# Minibinder mutations against a CHC2-type zinc finger

The target is a CHC2-type zinc finger protein, possibly just one domain of it.

Target sequence: MIENILSRLEKVKGRNGAYTACCPAHTDKSPSLAIRELDDGRILMKCFANCSVQEIMGAIGMEIGDLFPDTNKDLPPVKRKYYATDLLRVIEFEAWVVSVAAYTMAQGLTLSEQDRERMKKAQARIMEAVKYVG

Starting binder: SKAIRRVLMLIYEFVSAVLAGDVEKLKELAKELKEAAKKLPDSTKGKLLKRAAQMLVEAVEKLEQ

Here is the predicted structure of the unmutated complex.
Amino acid sequence: MIENILSRLEKVKGRNGAYTACCPAHTDKSPSLAIRELDDGRILMKCFANCSVQEIMGAIGMEIGDLFPDTNKDLPPVKRKYYATDLLRVIEFEAWVVSVAAYTMAQGLTLSEQDRERMKKAQARIMEAVKYVG
Amino acid sequence: SKAIRRVLMLIYEFVSAVLAGDVEKLKELAKELKEAAKKLPDSTKGKLLKRAAQMLVEAVEKLEQ
Repeated sequence: MIENILSRLEKVKGRNGAYTACCPAHTDKSPSLAIRELDDGRILMKCFANCSVQEIMGAIGMEIGDLFPDTNKDLPPVKRKYYATDLLRVIEFEAWVVSVAAYTMAQGLTLSEQDRERMKKAQARIMEAVKYVG
Repeated sequence: SKAIRRVLMLIYEFVSAVLAGDVEKLKELAKELKEAAKKLPDSTKGKLLKRAAQMLVEAVEKLEQ
């Protein structure tokens, strides 16, 4: 799946499930789109120009559902270890979001109010993980 | 695990430093996070957190460039 998305993007750089590319939803000469494939097959996207995932997928002729594994029926019955793994995968994704924010600061840009609220949400999820591991 | 908790607390503090725009604190936290990540267990939890730590450390290294 990720290969299909990457083949439709320009100036793709990266490896091992973490990529940057030119965003197809706005005019861009430099990489402004961050893409990550998670261990469970989910694909996450962030455009630094704040294009929505719907706009990005539409620009490359794909649907939003293509970003997710077929999960409408294939999640296993809920188990305690499964929830613990999902929590730590959430923390890995939150770390990616934080790294994007740090990269934005390196370019001299300020975080938007939306980005700041996203960071506060990430922080709350990290604290949930701290409490869970005891 | 003390190692897992330590790394999570460092990531928490990293987010606080980003929100505050405190680049010097980010550099300090990245150094601590790099060392703390070495102590993570060779388990699913440890591997996930090690990847998370590496992403944050790399982001700070790009700030210094």

Structures and outcomes alike are computed rather than measured, with each mutation judged from a model of the interface.

## Trial 1: K45->E + L49->V

Binder residues K45 and L49, in helix 3, both rest against target L88.

The pair ranks about the same as the starting design, which remains the running best. E45 and V49 still meet L88, suggesting that this contact tolerates a reversed charge and a shorter hydrophobic side chain.

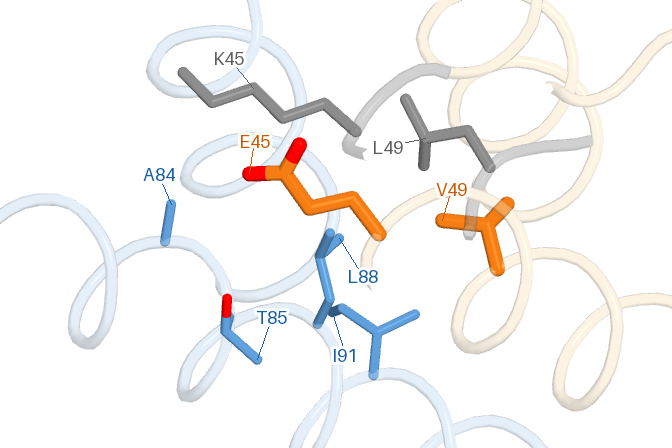
K45->E + L49->V near target T85, L88 and I91, with old side chains in gray, new ones in orange and target residues in blue. Dashes in these pictures mark polar contacts in a single prediction; the text counts only contacts that most of the models share.

## Trial 2: R5->K + A59->L

In the binder, R5 of helix 1 grazes target V130, V133 and G134, while A59 of helix 3 touches target S99.

Predicted binding is essentially unchanged, and neither mutation is kept. K5 settles against V130, and L59 extends to target A102 and Y103. The added contact brings no evident benefit.

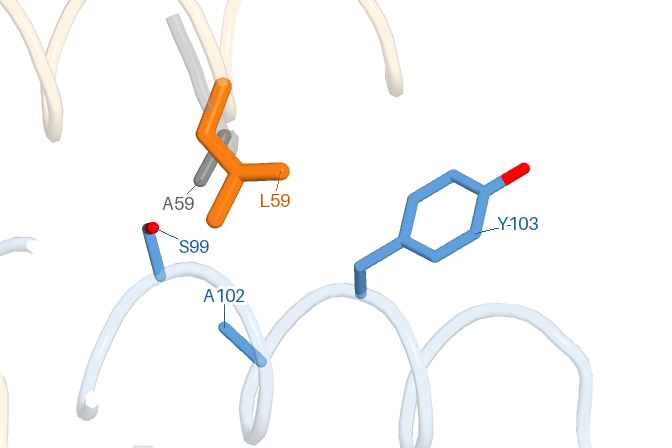
A59->L beside target S99, A102 and Y103.

## Trial 3: L63->F

L63, near the end of binder helix 3, contacts target A106.

This mutation is predicted to improve binding and enters the running best. F63 reaches target A102 and Y103 as well as A106. Small alanines leave room for a ring, which probably covers this nonpolar patch better than leucine does. Elsewhere, binder R5 gains a hydrogen bond to the backbone of target V130, and binder V18 meets target A101.

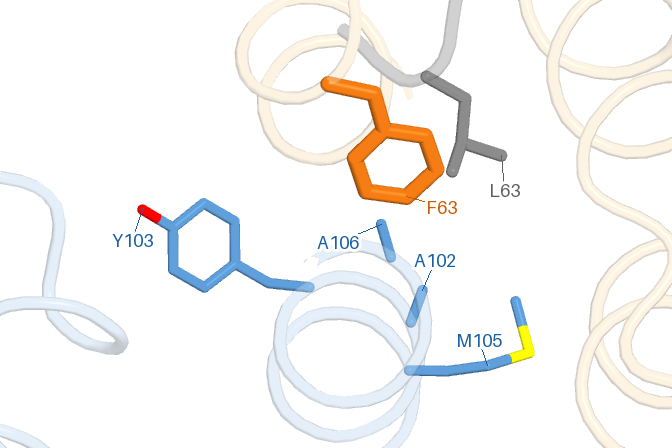
L63->F among target A102, Y103, M105 and A106.

## Trial 4: Y12->H + A59->L

Y12, in binder helix 1, lies across target Q123, I126 and M127 and has a backbone hydrogen bond with Q123. Binder A59 touches target S99.

The design ranks far lower and is dropped. H12 keeps the hydrogen bond but loses I126, while L59 again reaches A102 and Y103. Because A59->L was tolerated in trial 2, the smaller, more polar histidine is the likelier cause. However, L59 now shares its patch with binder F63, so crowding is also possible.

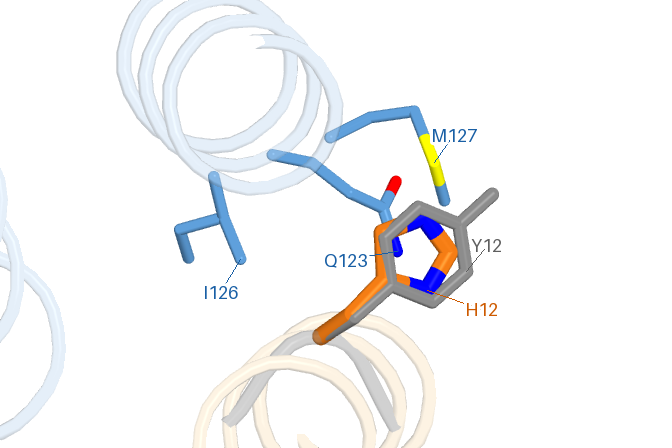
Y12->H against target Q123, I126 and M127.

## Trial 5: I11->F + A52->R

Binder I11, in helix 1, contacts target I126. A52, in helix 3, only skims target I91, E92 and A95.

Together the mutations are predicted to impair binding severely, so the running best stands. F11 adds target I91, and R52 forms a salt bridge with E92 but approaches the like-charged target R42. Binder I4 loses target V133, and binder L48 loses target R89. Repulsion or excess bulk may outweigh the new contacts.

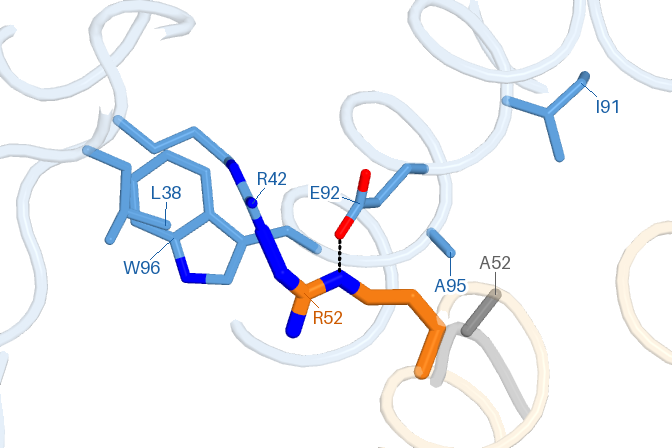
A52->R with target R42, E92, A95 and W96.

## Trial 6: V23->I

V23, in binder helix 2, makes only glancing contact with target M105.

The ranking hardly moves, and valine stays. I23 brushes M105 and A106, probably too lightly for an extra methyl group to matter.

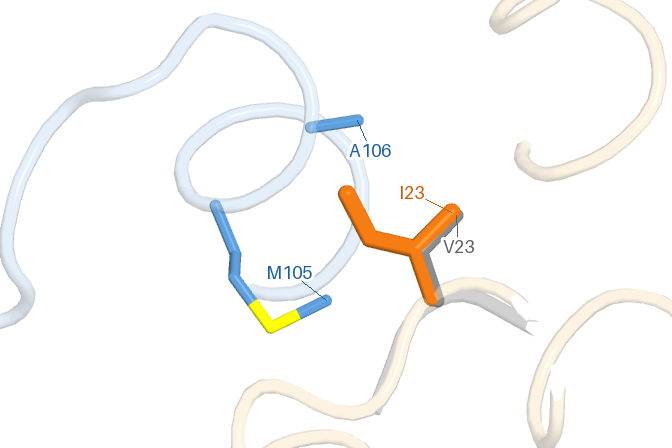
V23->I near target M105 and A106.

## Trial 7: I11->D + Y12->T

These neighbors in binder helix 1 both touch target I126. Y12 also covers target Q123 and M127.

This variant falls far below the running best and is discarded. D11 still meets I126, but a carboxylate is costly to bury against a hydrocarbon side chain. T12 retains I126, M127 and the backbone hydrogen bond, yet no longer lies against Q123. Binder L26 also loses target M105. Either mutation could account for the drop.

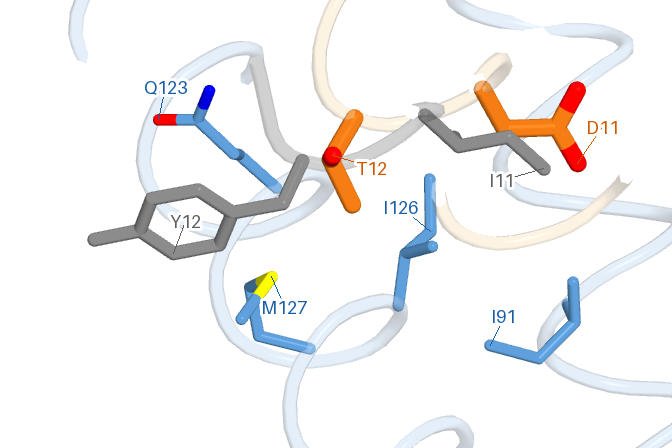
I11->D + Y12->T facing target I91, Q123, I126 and M127.

## Trial 8: S16->T + L48->R

S16, in binder helix 1, hydrogen-bonds to target Q123. L48, in helix 3, leans on target L88 and R89.

The combination ranks higher, and both mutations are carried forward. T16 preserves the hydrogen bond. R48 keeps the leucine's contacts and adds a salt bridge to target E92, despite sitting near the positive R89. Arginine plausibly suits the site because its long stem can follow L88 while its tip finds the acid, though T16 may contribute too.

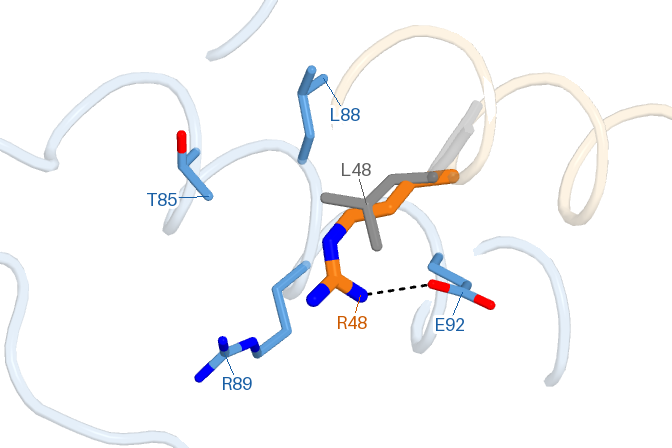
L48->R alongside target L88, R89 and E92.

## Trial 9: I11->M + E58->N

Binder I11 contacts target I126, whereas E58, in helix 3, has no consistent contact with the target.

Binding is predicted to improve, making this the running best. M11 spans target I91, A95 and I126, and N58 stays off the interface. A flexible, nonpolar methionine may fit where the rigid phenylalanine and charged aspartate tried earlier do not. All three come with a second mutation, however, and removing the charge at 58 could also matter.

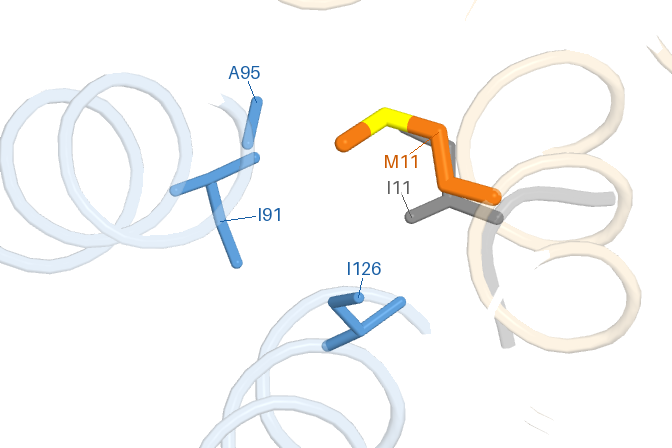
I11->M between target I91, A95 and I126.

## Trial 10: I4->M + V15->A

Both positions are in binder helix 1. I4 touches target V133, and V15 nestles among target V98, M119 and Q123.

The result ranks much lower, and neither change survives. M4 trades V133 for target L88, A15 loses M119, and binder Y12 loses its backbone hydrogen bond with Q123. A gap left by alanine, or a looser hold at the start of the helix, could explain the loss.

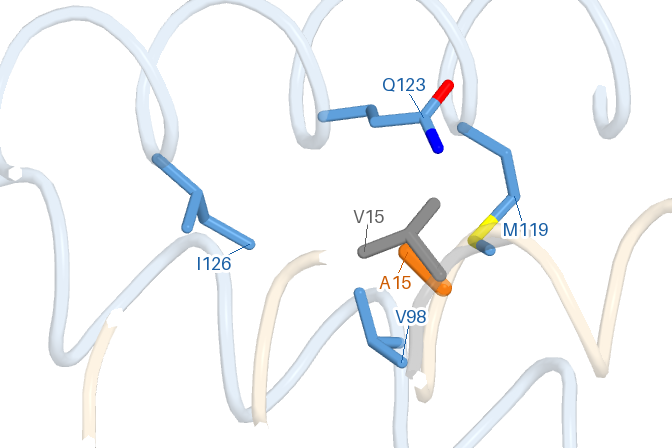
V15->A amid target V98, M119, Q123 and I126.

## Trial 11: L26->I + T44->E

L26, in binder helix 2, reaches target M105. T44, in helix 3, makes no lasting target contact.

A large loss of binding is predicted, leaving the running best in place. Neither new residue holds a target contact. Isoleucine branches closer to the backbone than leucine, which may cost it the reach to M105 or disturb the binder's own core. An indirect effect of E44 remains possible.

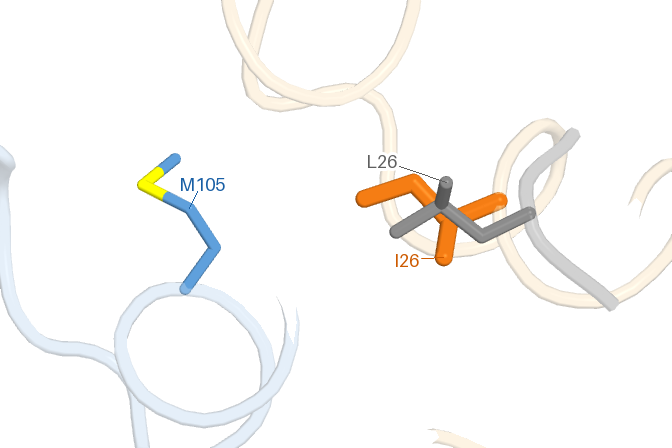
L26->I and target M105.

## Trial 12: R51->Q + A52->D

In binder helix 3, R51 forms a salt bridge with target E92, and A52 lightly touches target I91, E92 and A95.

The pair is predicted to impair binding and is set aside. Q51 leaves the interface, while D52 presses against A95 and the like-charged E92. Replacing an attraction with a repulsion is the likely problem. Variants with either charge at 52 have now ranked lower, hinting that the position suits a small, neutral residue.

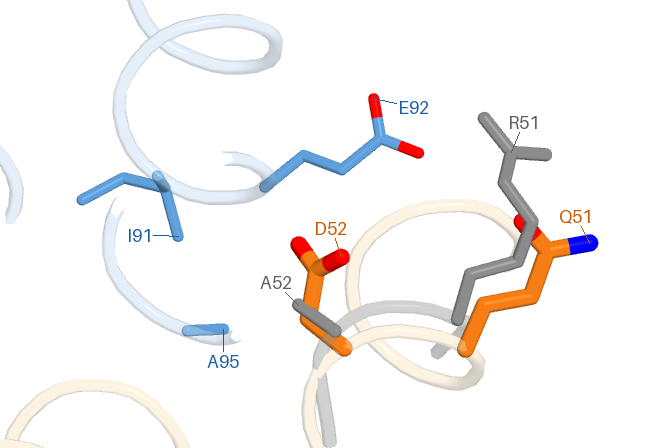
R51->Q + A52->D around target I91, E92 and A95.

## Trial 13: L26->I + K62->A

Binder L26 contacts target M105, and K62, late in helix 3, lies against target Y103.

This design ranks far lower, and the running best holds. A62 still touches Y103, but I26 again loses M105. Two large drops now share L26->I, strengthening the case against it without isolating it.

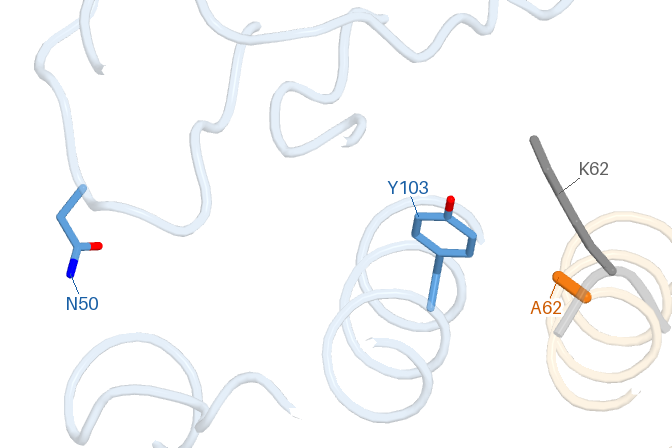
K62->A near target N50 and Y103.

## Trial 14: R5->F + R51->M

Binder R5 touches target V130 and G134 and hydrogen-bonds to the V130 backbone. Binder R51 pairs with target E92.

The double mutant ranks lower and is not kept. F5 retains only V130, without the hydrogen bond, and M51 merely grazes E92. Nonpolar side chains apparently cannot replace these polar interactions, although the cost of each is unresolved.

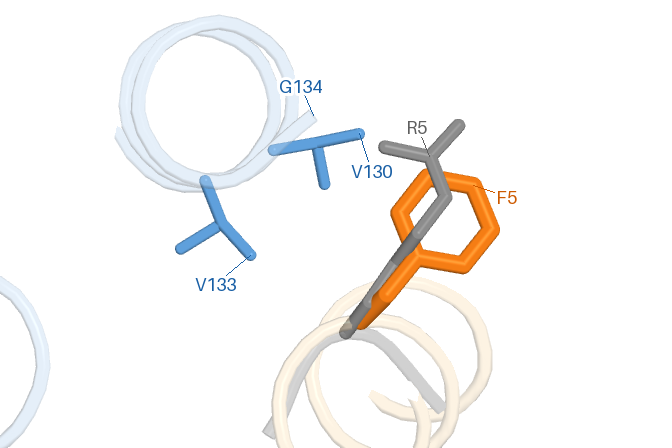
R5->F by target V130, V133 and G134.

## Trial 15: K62->A

The binder's K62, which lies against target Y103, now changes alone.

Alanine is predicted to impair binding, so lysine stays. A62 still touches Y103, so lost contact does not explain the result. Lysine's long chain may cover the ring better, or its charge may help. The drop is smaller than in trial 13, implying that L26->I adds its own penalty there.

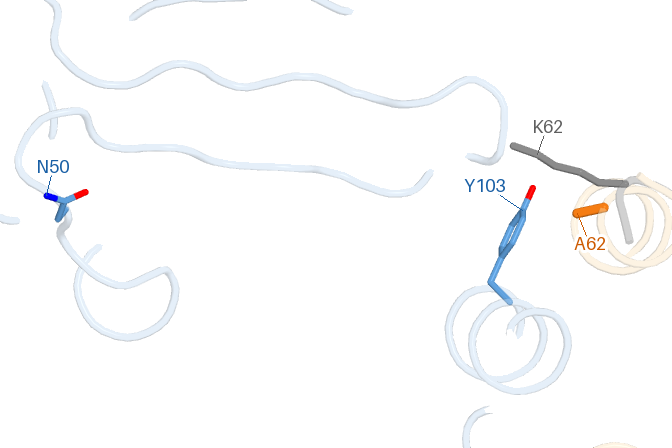
K62->A with target N50 and Y103.

## Trial 16: V18->F + R48->W

V18, in binder helix 1, sits against target A101 and A102. Binder R48 contacts target L88 and R89 and forms a salt bridge with target E92.

The two aromatics are predicted to impair binding sharply and are rejected. F18 adds target M105, L111 and M119, and W48 adds target T85 but gives up the salt bridge. Binder F14 and M55 lose target A102 and E92, respectively. The lost charge pair, or large rings displacing their neighbors, probably outweighs the wider contact.

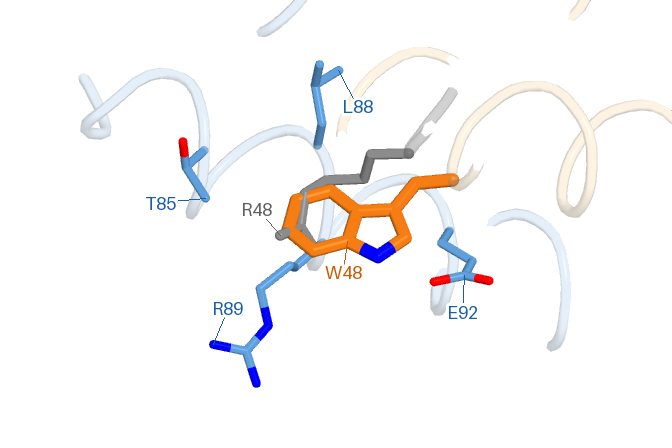
R48->W over target T85, L88, R89 and E92.

## The final design

The overall best comes from trial 9 and carries I11->M + S16->T + L48->R + E58->N + L63->F. It ranks far higher than the start, and its interface is predicted with confidence.

Final binder: SKAIRRVLMLMYEFVTAVLAGDVEKLKELAKELKEAAKKLPDSTKGKRLKRAAQMLVNAVEKFEQ

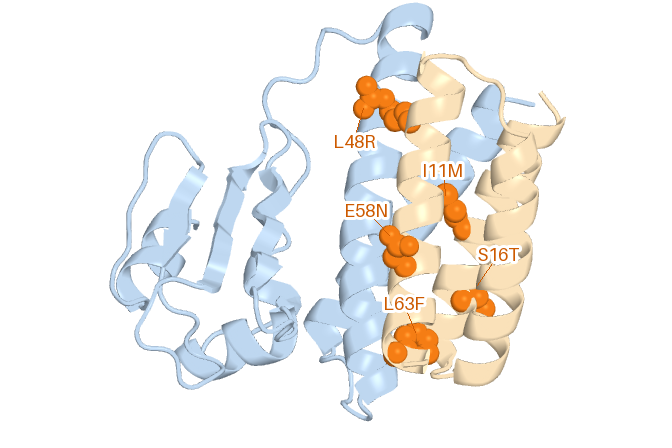
The final complex, with the target in pale blue, the binder in pale orange and side chains that differ from the start as orange spheres.

## What the target wants from a binder

The predictions favor close-fitting nonpolar side chains along the target's helices. In binder helix 1, I4 and L8 cover the region around target V133, flexible M11 spans I91, A95 and I126, and V15 fits between V98 and M119. Variants that shrink binder Y12, over target Q123 and M127, rank far lower. In helix 2, leucine is preferred at 26, against target M105. In helix 3, the favored residues are an aromatic at 63, by target Y103 and A106, and lysine over alanine at 62. These are the two preferences supported by single mutations that change the ranking.

Polar groups are favored where they have a partner: binder R48 and R51 with target E92, T16 with target Q123, and R5 with the backbone of target V130.

The predictions disfavor removing the arginines that pair with E92, placing either charge at binder position 52, or burying an acid at 11. Large rings at 11, 18 and 48 also accompany steep drops despite touching more of the target. Those warnings all come from paired mutations, so the blame for any one residue remains an inference.